# A minibinder against a bacterial reactive intermediate/imine deaminase

The starting design is a 94-residue minibinder that lays two helices against a bacterial reactive intermediate/imine deaminase, mainly along the target's helices and nearby loops. Every structure and every effect on binding described here comes from computational prediction, not measurement.

Target sequence: MILNSMKKVLDTPNSPKAVGTYNQAVESNNFIFTSGQVGIDLSSNKLVEGGISNEVNQVLQNIESILNDANLNKNHIIKLTVFLIDLNQFEIVNESFKRFFGNIDFPARSTVEVSKLPLGANIEIECIASK

Starting design: NNEGAVLTEEEKFAVLTDERQDAYEKLNAMLNRIRAESTDKSEDEVREAGRAVSYGFYAGMREVKKLAKTKKEIRAATAAVLKASAAAEEKALQ

Structure prediction before any mutation:
């Protein structure tokens, strides 16, 4: 019988609180898997205003604060999956990623268009990181 | 470049975005050092040492966002957060 010790829950006060049937992230072996993040600002608990560029920046910040809770950072990101409601905004995401990663090698990436995202967000990103 | 001027919310967001990027890089360097210099410690001990730094950093940066109204105040408050984080880092490595 396998106990539920195969995964470790991550729950940081420094990223938006999980309010449903999910955790901010779970860890298994050397990998961390985040839930999809939308651009919720922690202090207001609402989506940031000002369009998709502000949302992308907030999403990346939320992901990094989750990784920091495991003493990891953007250097440990190996895969990002990007969900957009408007795929024509692909280049705005690219510019935000260039600024975020700087000289760090980009992770693996999938980008797809979806019909809706939580809270009416324009973007959602989930992350896989490796220790 | 009037760094003492009270910022609009839009201007404040832009300044905070720039200042946060550099501050996060410094935090990440501190966490990397804790991980690298804690090879004799358990994963839980390393994670707790990292939290001793990162929790204070994020709480401080939320206060900067909440209270600072000018570019000069954002820079000074961010520098104070980083100084406290560095002190926490040294304590965590002891």
């Amino acid at each position: 019988m396998i106990l539920n010790s195969m995964k470790k829950v991550l729950d940081t006060p420094n990223s938006p609180k999980a309010v449903g049937t999910y955790n901010q992230a779970v860890e298994s072996n050397n990998f961390i898997f985040t839930s999809g993040q939308v651009g919720i600002d922690l202090s207001s608990n609402k989506l940031v205003e000002g369009g998709i560029s502000n949302e992308v920046n907030q999403v990346l910040q939320n992901i990094e604060s989750i990784l920091n809770d495991a003493n990891l950072n953007k250097n440990h990101i190996i895969k990002l999956t990007v969900f957009l409601i408007d795929l024509n905004q692909f280049e705005i995401v690219n510019e935000s990623f260039k600024r975020f990663f700087g000289n760090i090698d980009f992770p693996a990436r999938s980008t797809v268009e979806v019909s809706k995202l939580p809270l009416g967000a324009n973007i959602e990103i989930e992350c896989i990181a490796s220790k | 470049n009037n760094e003492g001027a009270v910022l609009t919310e839009e201007e404040k967001f832009a300044v905070l975005t720039d200042e946060r990027q550099d501050a996060y890089e410094k935090l990440n360097a501190m966490l990397n050092r804790i991980r690298a210099e804690s090879t004799d410690k358990s994963e839980d001990e390393v994670r707790e040492a990292g939290r001793a730094v990162s929790y204070g950093f994020y709480a401080g940066m939320r206060e900067v966002k909440k209270l600072a109204k000018t570019k000069k105040e954002i820079r000074a408050a961010t520098a104070a957060v980083l100084k406290a984080s560095a002190a926490a880092e040294e304590k965590a490595l002891q």

On binder helix 1, Tyr24, Asn28, Asn32 and Arg35 form hydrogen bonds along the target's stretch from Gln61 to His76. Binder helix 2 supplies several salt bridges and sets Tyr55 and Tyr58 against the target's Pro13 and Asn14. All mutations are in the binder, and each design is built on and compared with the best design so far.

## Helix 1 and the target's helical face

Binder Gln21 only grazes the target's Lys74, Arg99 and Phe100. Is Q21F deleterious to binding?

Result: No, it is predicted to be highly advantageous. Phe21 rests against target Arg99 and Phe100, and binder Asp18 gains a salt bridge to that arginine. The ring probably covers nonpolar surface that glutamine leaves exposed. Q21F is carried forward.

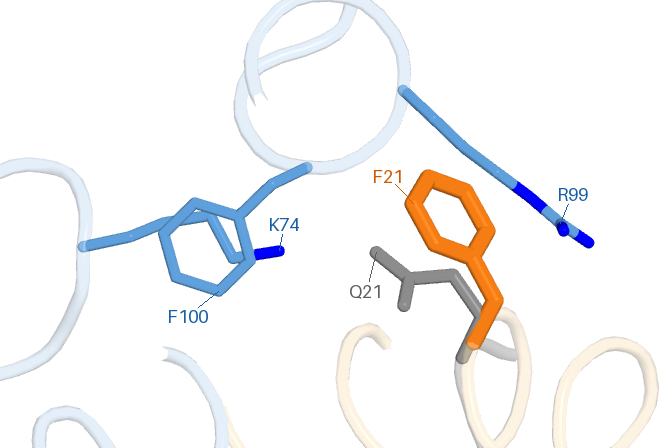
Q21F beside target Lys74, Arg99 and Phe100, with the old side chain gray, the new one orange and target residues blue. Here and below, any dashes link polar atoms that lie close in one sampled model; the text counts only contacts that most of the models share.

Binder Arg35 hydrogen-bonds to the backbone of target Asn71. How does binding shift, if at all, with R35E?

Result: Predicted binding shifts sharply downward. Glu35 still forms a hydrogen bond with Asn71, so the contacts alone do not explain the drop. The site may prefer arginine's reach and positive charge.

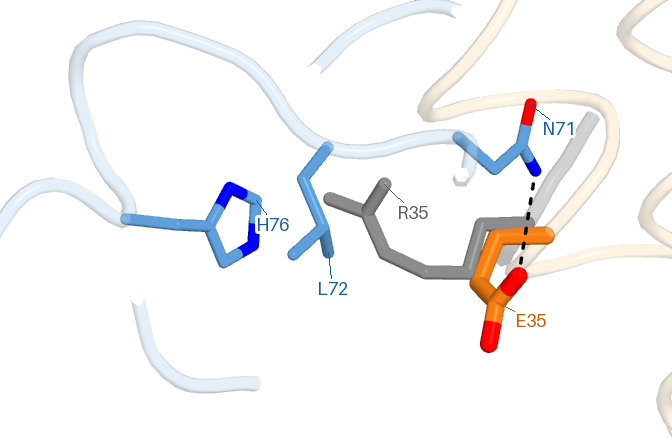
R35E beside target Asn71, Leu72 and His76.

Binder Asp18 pairs with target Arg99, while binder Phe21 lies against Arg99 and Phe100. Should a design with D18I and F21K bind worse than the best design so far?

Result: Yes, it is expected to bind far worse, and it cannot be placed reliably on the target. Losing the acid and bringing a positive charge near Arg99 could both hurt.

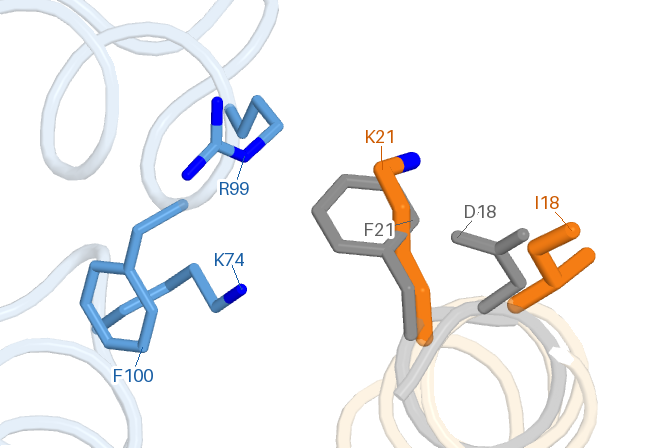
F21K and D18I beside target Lys74, Arg99 and Phe100.

Binder Glu25 forms a salt bridge with target Lys74, and binder Arg35 bonds to the target's Asn71 backbone. What do E25Q and R35E do to complex formation?

Result: Complex formation is predicted to be disfavoured. Gln25 has no lasting contact, and Glu35 only brushes Asn71. The penalty is milder than for R35E alone, suggesting that the bridge to Lys74 is dispensable here.

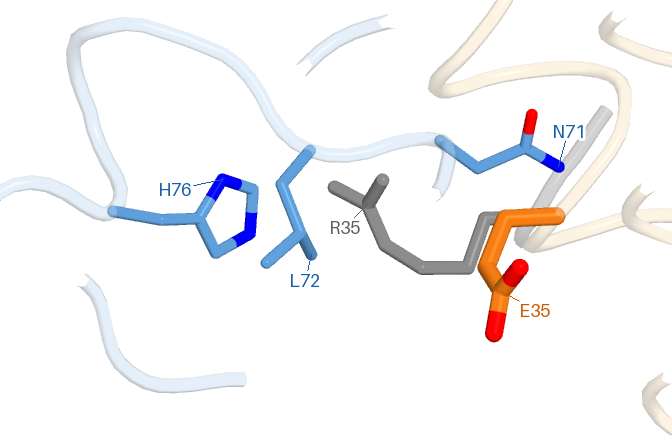
The R35E mutation near target Asn71, Leu72 and His76.

Binder Asn28 hydrogen-bonds to target Glu64 and Asn68 and touches Asn73, while binder Arg35 reaches the target's Asn71 backbone. What is the call on N28Y with R35V: keep, cut or indifferent?

Result: Cut; predicted binding worsens greatly, and no dependable arrangement emerges. Tyrosine may crowd a polar site, and valine's side chain cannot hydrogen-bond, but this design does not separate the two effects.

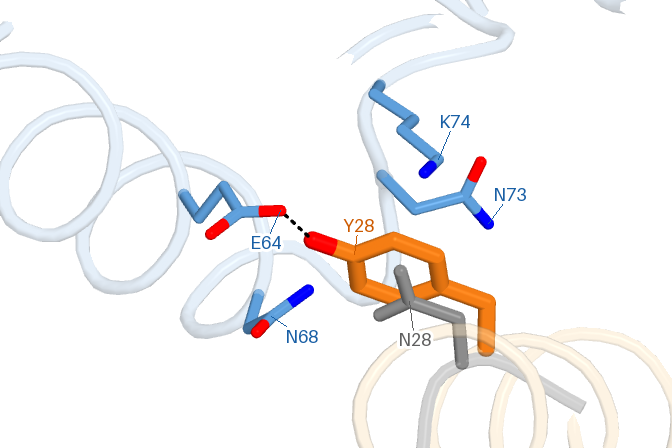
N28Y beside target Glu64, Asn68, Asn73 and Lys74.

## Helix 2 and the polar contacts of helix 1

Binder Glu25 pairs with target Lys74. On helix 2, Arg47 pairs with target Glu27, rests on Ala70 and sits near the like-charged Lys131. Are E25A and R47V together deleterious to binding?

Result: Yes, they are predicted to be strongly deleterious. Both salt bridges disappear, and Val47 merely skims target Asp69 and Asn71. The lost charge pairing is a plausible cause, though each mutation's share is unknown.

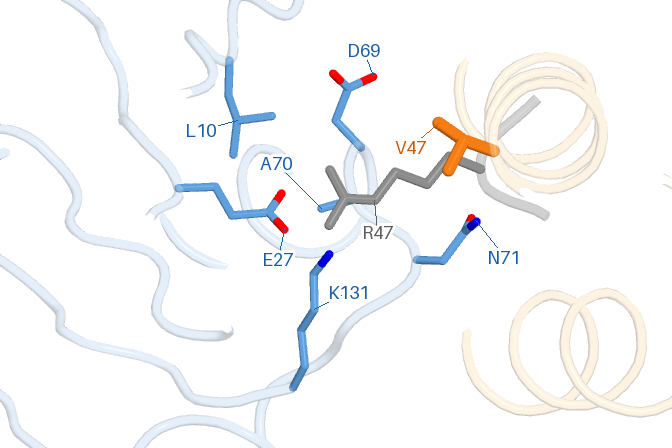
R47V beside target Leu10, Glu27, Asp69, Ala70, Asn71 and Lys131.

Binder Arg51 holds target Asp69 through a salt bridge, packing and a backbone hydrogen bond. Binder Tyr58 lies against target Asn14, Ser65 and Asn68, hydrogen-bonding to the last. How does binding shift, if at all, with R51L and Y58Q?

Result: Modelled binding shifts steeply downward, and the binder's placement becomes uncertain. Removing a charge and a broad ring together probably leaves helix 2 poorly anchored.

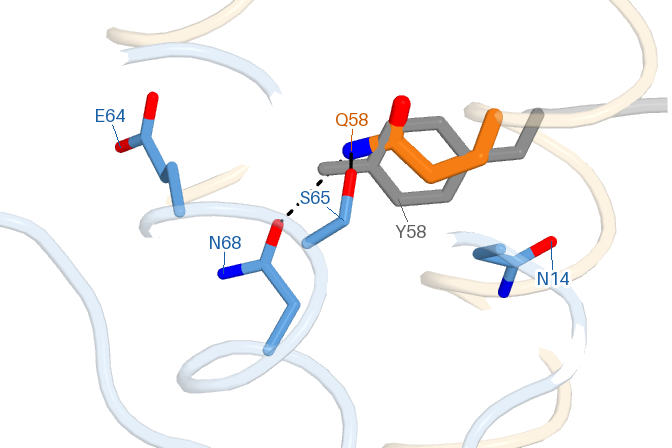
Y58Q beside target Asn14, Glu64, Ser65 and Asn68.

Binder Ser54 lightly touches target Asn14 and Asn68, while binder Tyr55 rests on target Pro13 and hydrogen-bonds to Asp69. Should S54Q with Y55M bind worse than the best design so far?

Result: Yes, far worse in the prediction, with no trustworthy binding position. Glutamine may be too large for its space, or methionine may poorly replace the ring and hydroxyl.

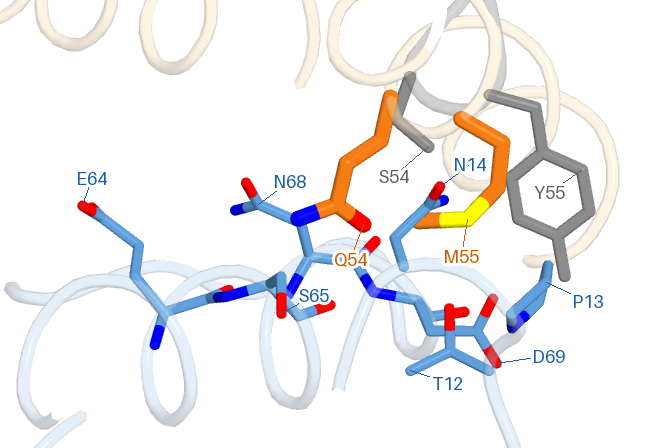
Y55M and S54Q, overlaid on the earlier design's pose, near target Pro13, Asn14, Asn68 and Asp69.

Binder Asn32 hydrogen-bonds to target Asn73. On helix 2, Arg62 bonds to target Asn14 and leans on Leu42. What do N32Q and R62W do to complex formation?

Result: Complex formation is predicted to be heavily disfavoured. The model settles on no clear complex, so a misplaced longer amide or an ill-fitting tryptophan are only possible explanations.

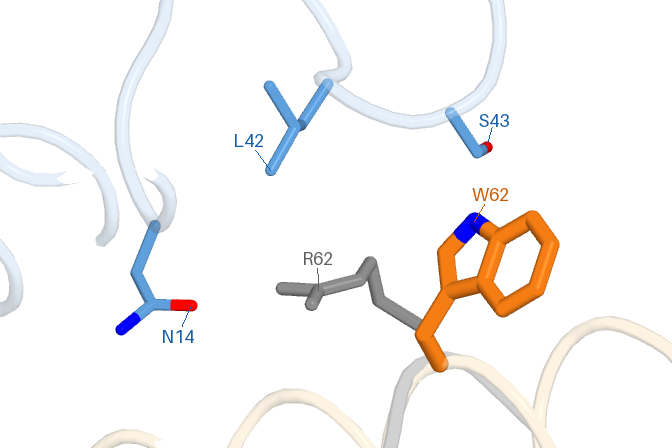
R62W, overlaid on the earlier design's pose, near target Asn14, Leu42 and Ser43.

Binder Glu25, on helix 1, forms a salt bridge with target Lys74. Is E25D a keep, a cut or indifferent?

Result: Indifferent; predicted binding is about flat. Asp25 preserves the bridge, so either acid seems able to reach the lysine. The best design so far retains Glu25.

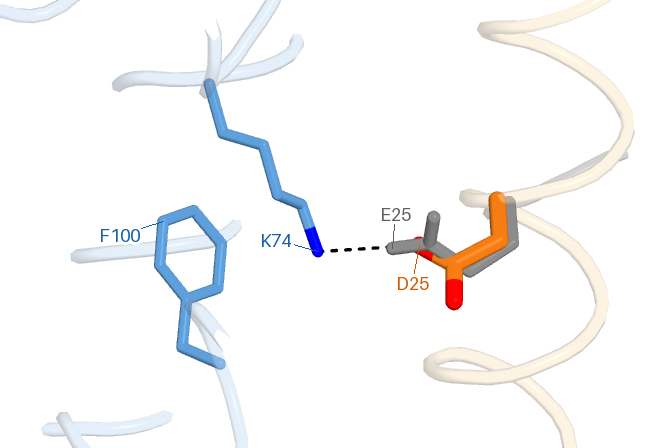
E25D beside target Lys74 and Phe100.

Binder Tyr55 contacts target Pro13 and Asp69, and binder Tyr58 contacts target Asn14, Ser65 and Asn68. Are Y55N and Y58N together deleterious to binding?

Result: Yes, the computed loss is large. Both asparagines engage only target Asn14, and binder Tyr24 and Arg35 lose hydrogen bonds too. Small amides apparently cannot span the surface that the pair of rings covers.

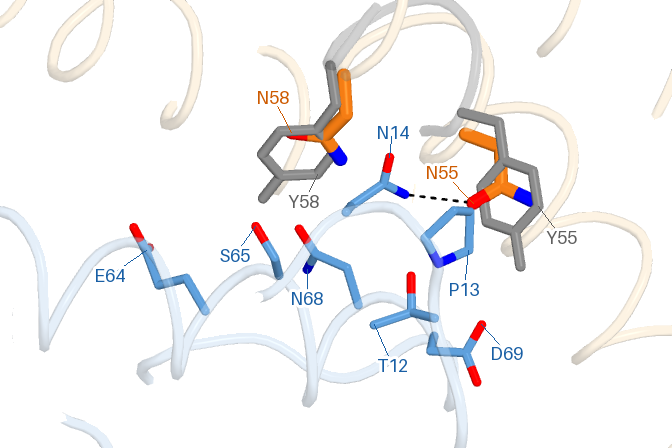
Y58N and Y55N near target Pro13, Asn14, Ser65, Asn68 and Asp69.

## The outer contacts and the middle of helix 1

Binder Phe13, early in helix 1, lies against target Asn54. How does binding shift, if at all, with F13V?

Result: Predicted binding hardly shifts. Val13 makes only glancing contact with Asn54, which suggests that a ring adds little against this polar residue. Phe13 stays.

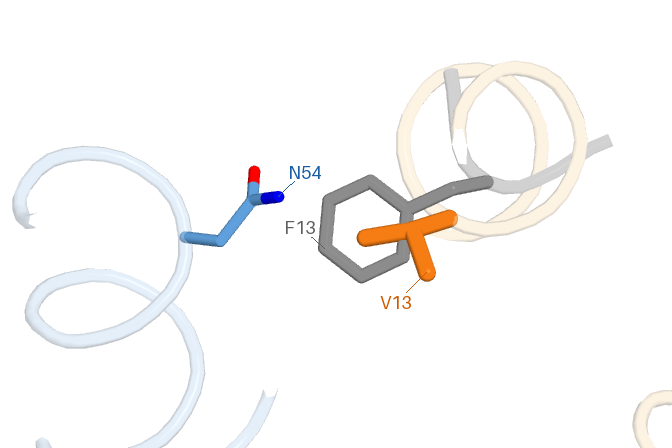
F13V beside target Asn54.

On helix 2, binder Glu43 pairs with target Lys131 near the like-charged Glu27, and binder Lys65 pairs with target Asp41. Should E43H with K65Y bind worse than the best design so far?

Result: Yes, it is expected to bind much worse, and its position on the target is unresolved. Lost charges or added bulk could be responsible, at either site.

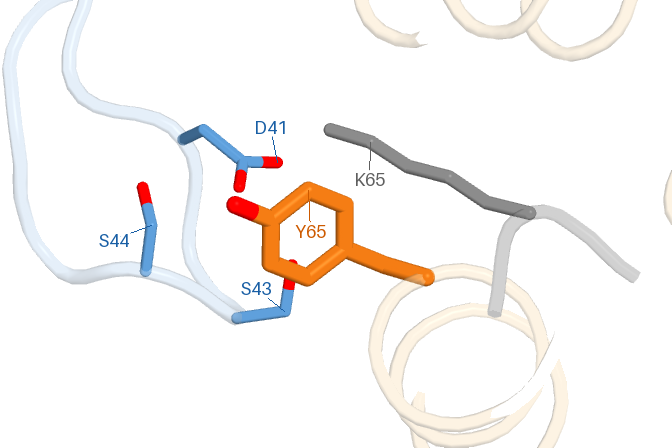
K65Y beside target Asp41, Ser43 and Ser44.

On helix 1, binder Glu9 has no stable target contact, while Tyr24 rests on and hydrogen-bonds to target Gln61. What do E9K and Y24M do to complex formation?

Result: Complex formation is predicted to be favoured. Lys9 forms a salt bridge with target Glu49, and Met24 settles against target Glu64. Complementary charge and a more flexible side chain may both help, but neither is tested alone. Both are carried forward.

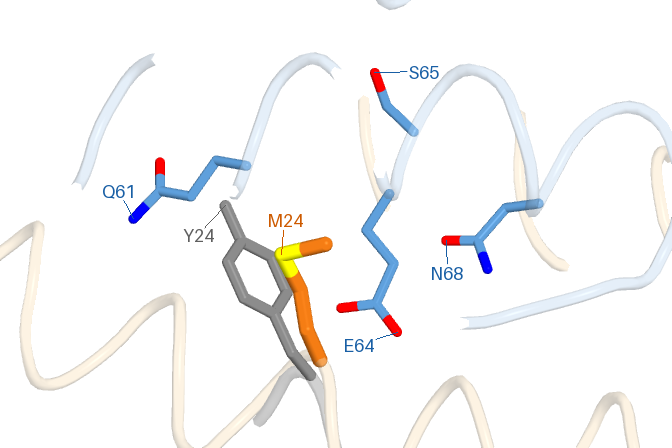
Y24M beside target Gln61, Glu64, Ser65 and Asn68.

Binder Asn28 still hydrogen-bonds to target Glu64 and Asn68 and touches Asn73. What is the call on N28Y alone: keep, cut or indifferent?

Result: Cut; predicted binding worsens greatly. Tyr28 keeps a bond to target Glu64 and presses against Glu64, Asn73 and Lys74, but the bond to Asn68 is gone. Extra packing seems a poor trade for a compact amide linking two polar partners.

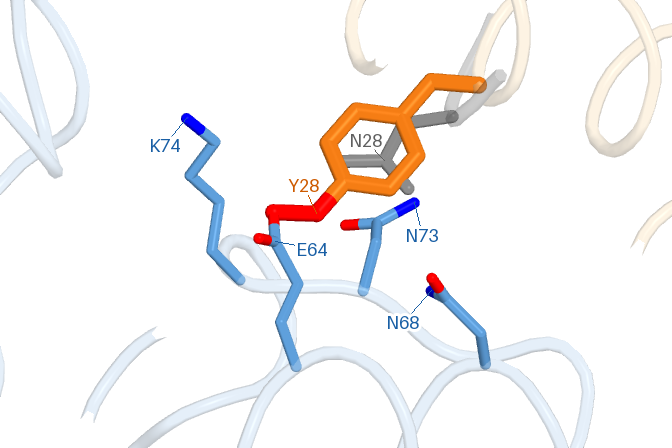
N28Y among target Glu64, Asn68, Asn73 and Lys74.

Binder Arg47 pairs with target Glu27 and rests on Ala70, close to the target's positive Lys8 and Lys131. Is R47L deleterious to binding?

Result: Yes, it is predicted to be deleterious. Leu47 keeps the Ala70 contact but loses the salt bridge, and binder Arg51 no longer packs against target Asp69. The bridge probably outweighs both the relief from like charges and new contacts elsewhere with target Asn71 and His76.

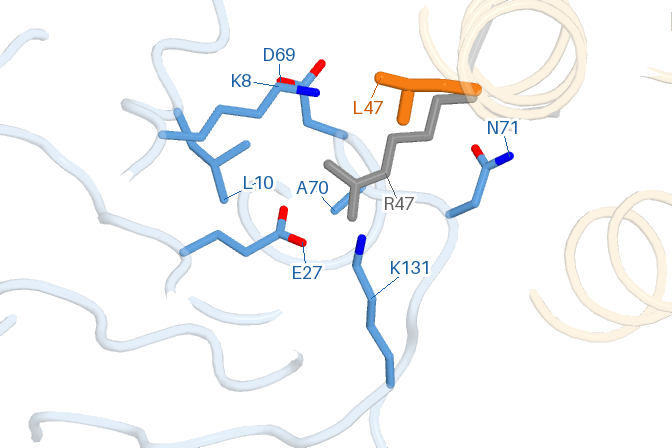
R47L near target Lys8, Glu27, Ala70 and Lys131.

In the best design so far, binder Arg20 lies against and hydrogen-bonds to target Gln61, while binder Glu25 now lacks a stable partner. How does binding shift, if at all, with R20S and E25D?

Result: Predicted binding shifts upward. Asp25 pairs with target Lys74, and Ser20 scarcely reaches Gln61. Binder Met24 now rests on Gln61, and binder Lys65 leaves target Asp41 to hydrogen-bond to that glutamine. Serine may make room for this rearrangement. E25D alone is neutral in an earlier background, but there the bridge already exists, so either mutation could contribute here. Both are kept.

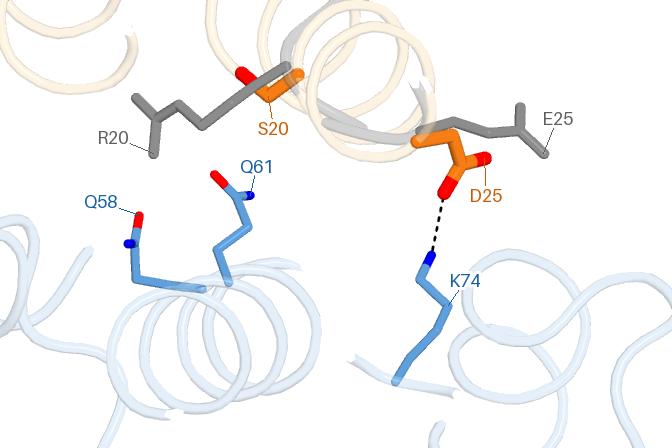
R20S and E25D beside target Gln58, Gln61 and Lys74.

## The whole interface

The best design overall carries E9K, R20S, Q21F, Y24M and E25D. It is predicted to bind far better than the start, with a confidently modelled interface.

Final design: NNEGAVLTKEEKFAVLTDESFDAMDKLNAMLNRIRAESTDKSEDEVREAGRAVSYGFYAGMREVKKLAKTKKEIRAATAAVLKASAAAEEKALQ

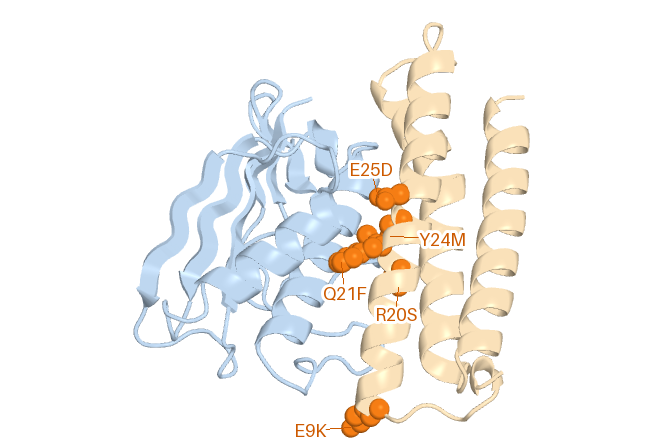
The final complex, with the target pale blue, the binder pale orange and side chains that differ from the start as orange spheres.

On binder helix 1, the predictions favour phenylalanine at 21 against target Arg99 and Phe100, the clearest gain from a single mutation. They also favour a compact asparagine at 28 for target Glu64 and Asn68, and arginine at 35 for the target's Asn71 backbone. Binder Lys9 with Met24, and Ser20 with Asp25, are supported as pairs, while position 13 accepts phenylalanine or valine.

On binder helix 2, they favour arginine at 47 opposite target Glu27. Paired mutations also support keeping the binder's Arg51, Tyr55 and Tyr58 over the target's Pro13, Asn14, Asn68 and Asp69.

The predictions argue against a bulky ring at binder position 28, an acid at 35, an aliphatic side chain at 47, and replacing both helix 2 tyrosines with small amides. Overall, they favour aromatic packing at a few sites, supported by polar side chains of suitable length and charge.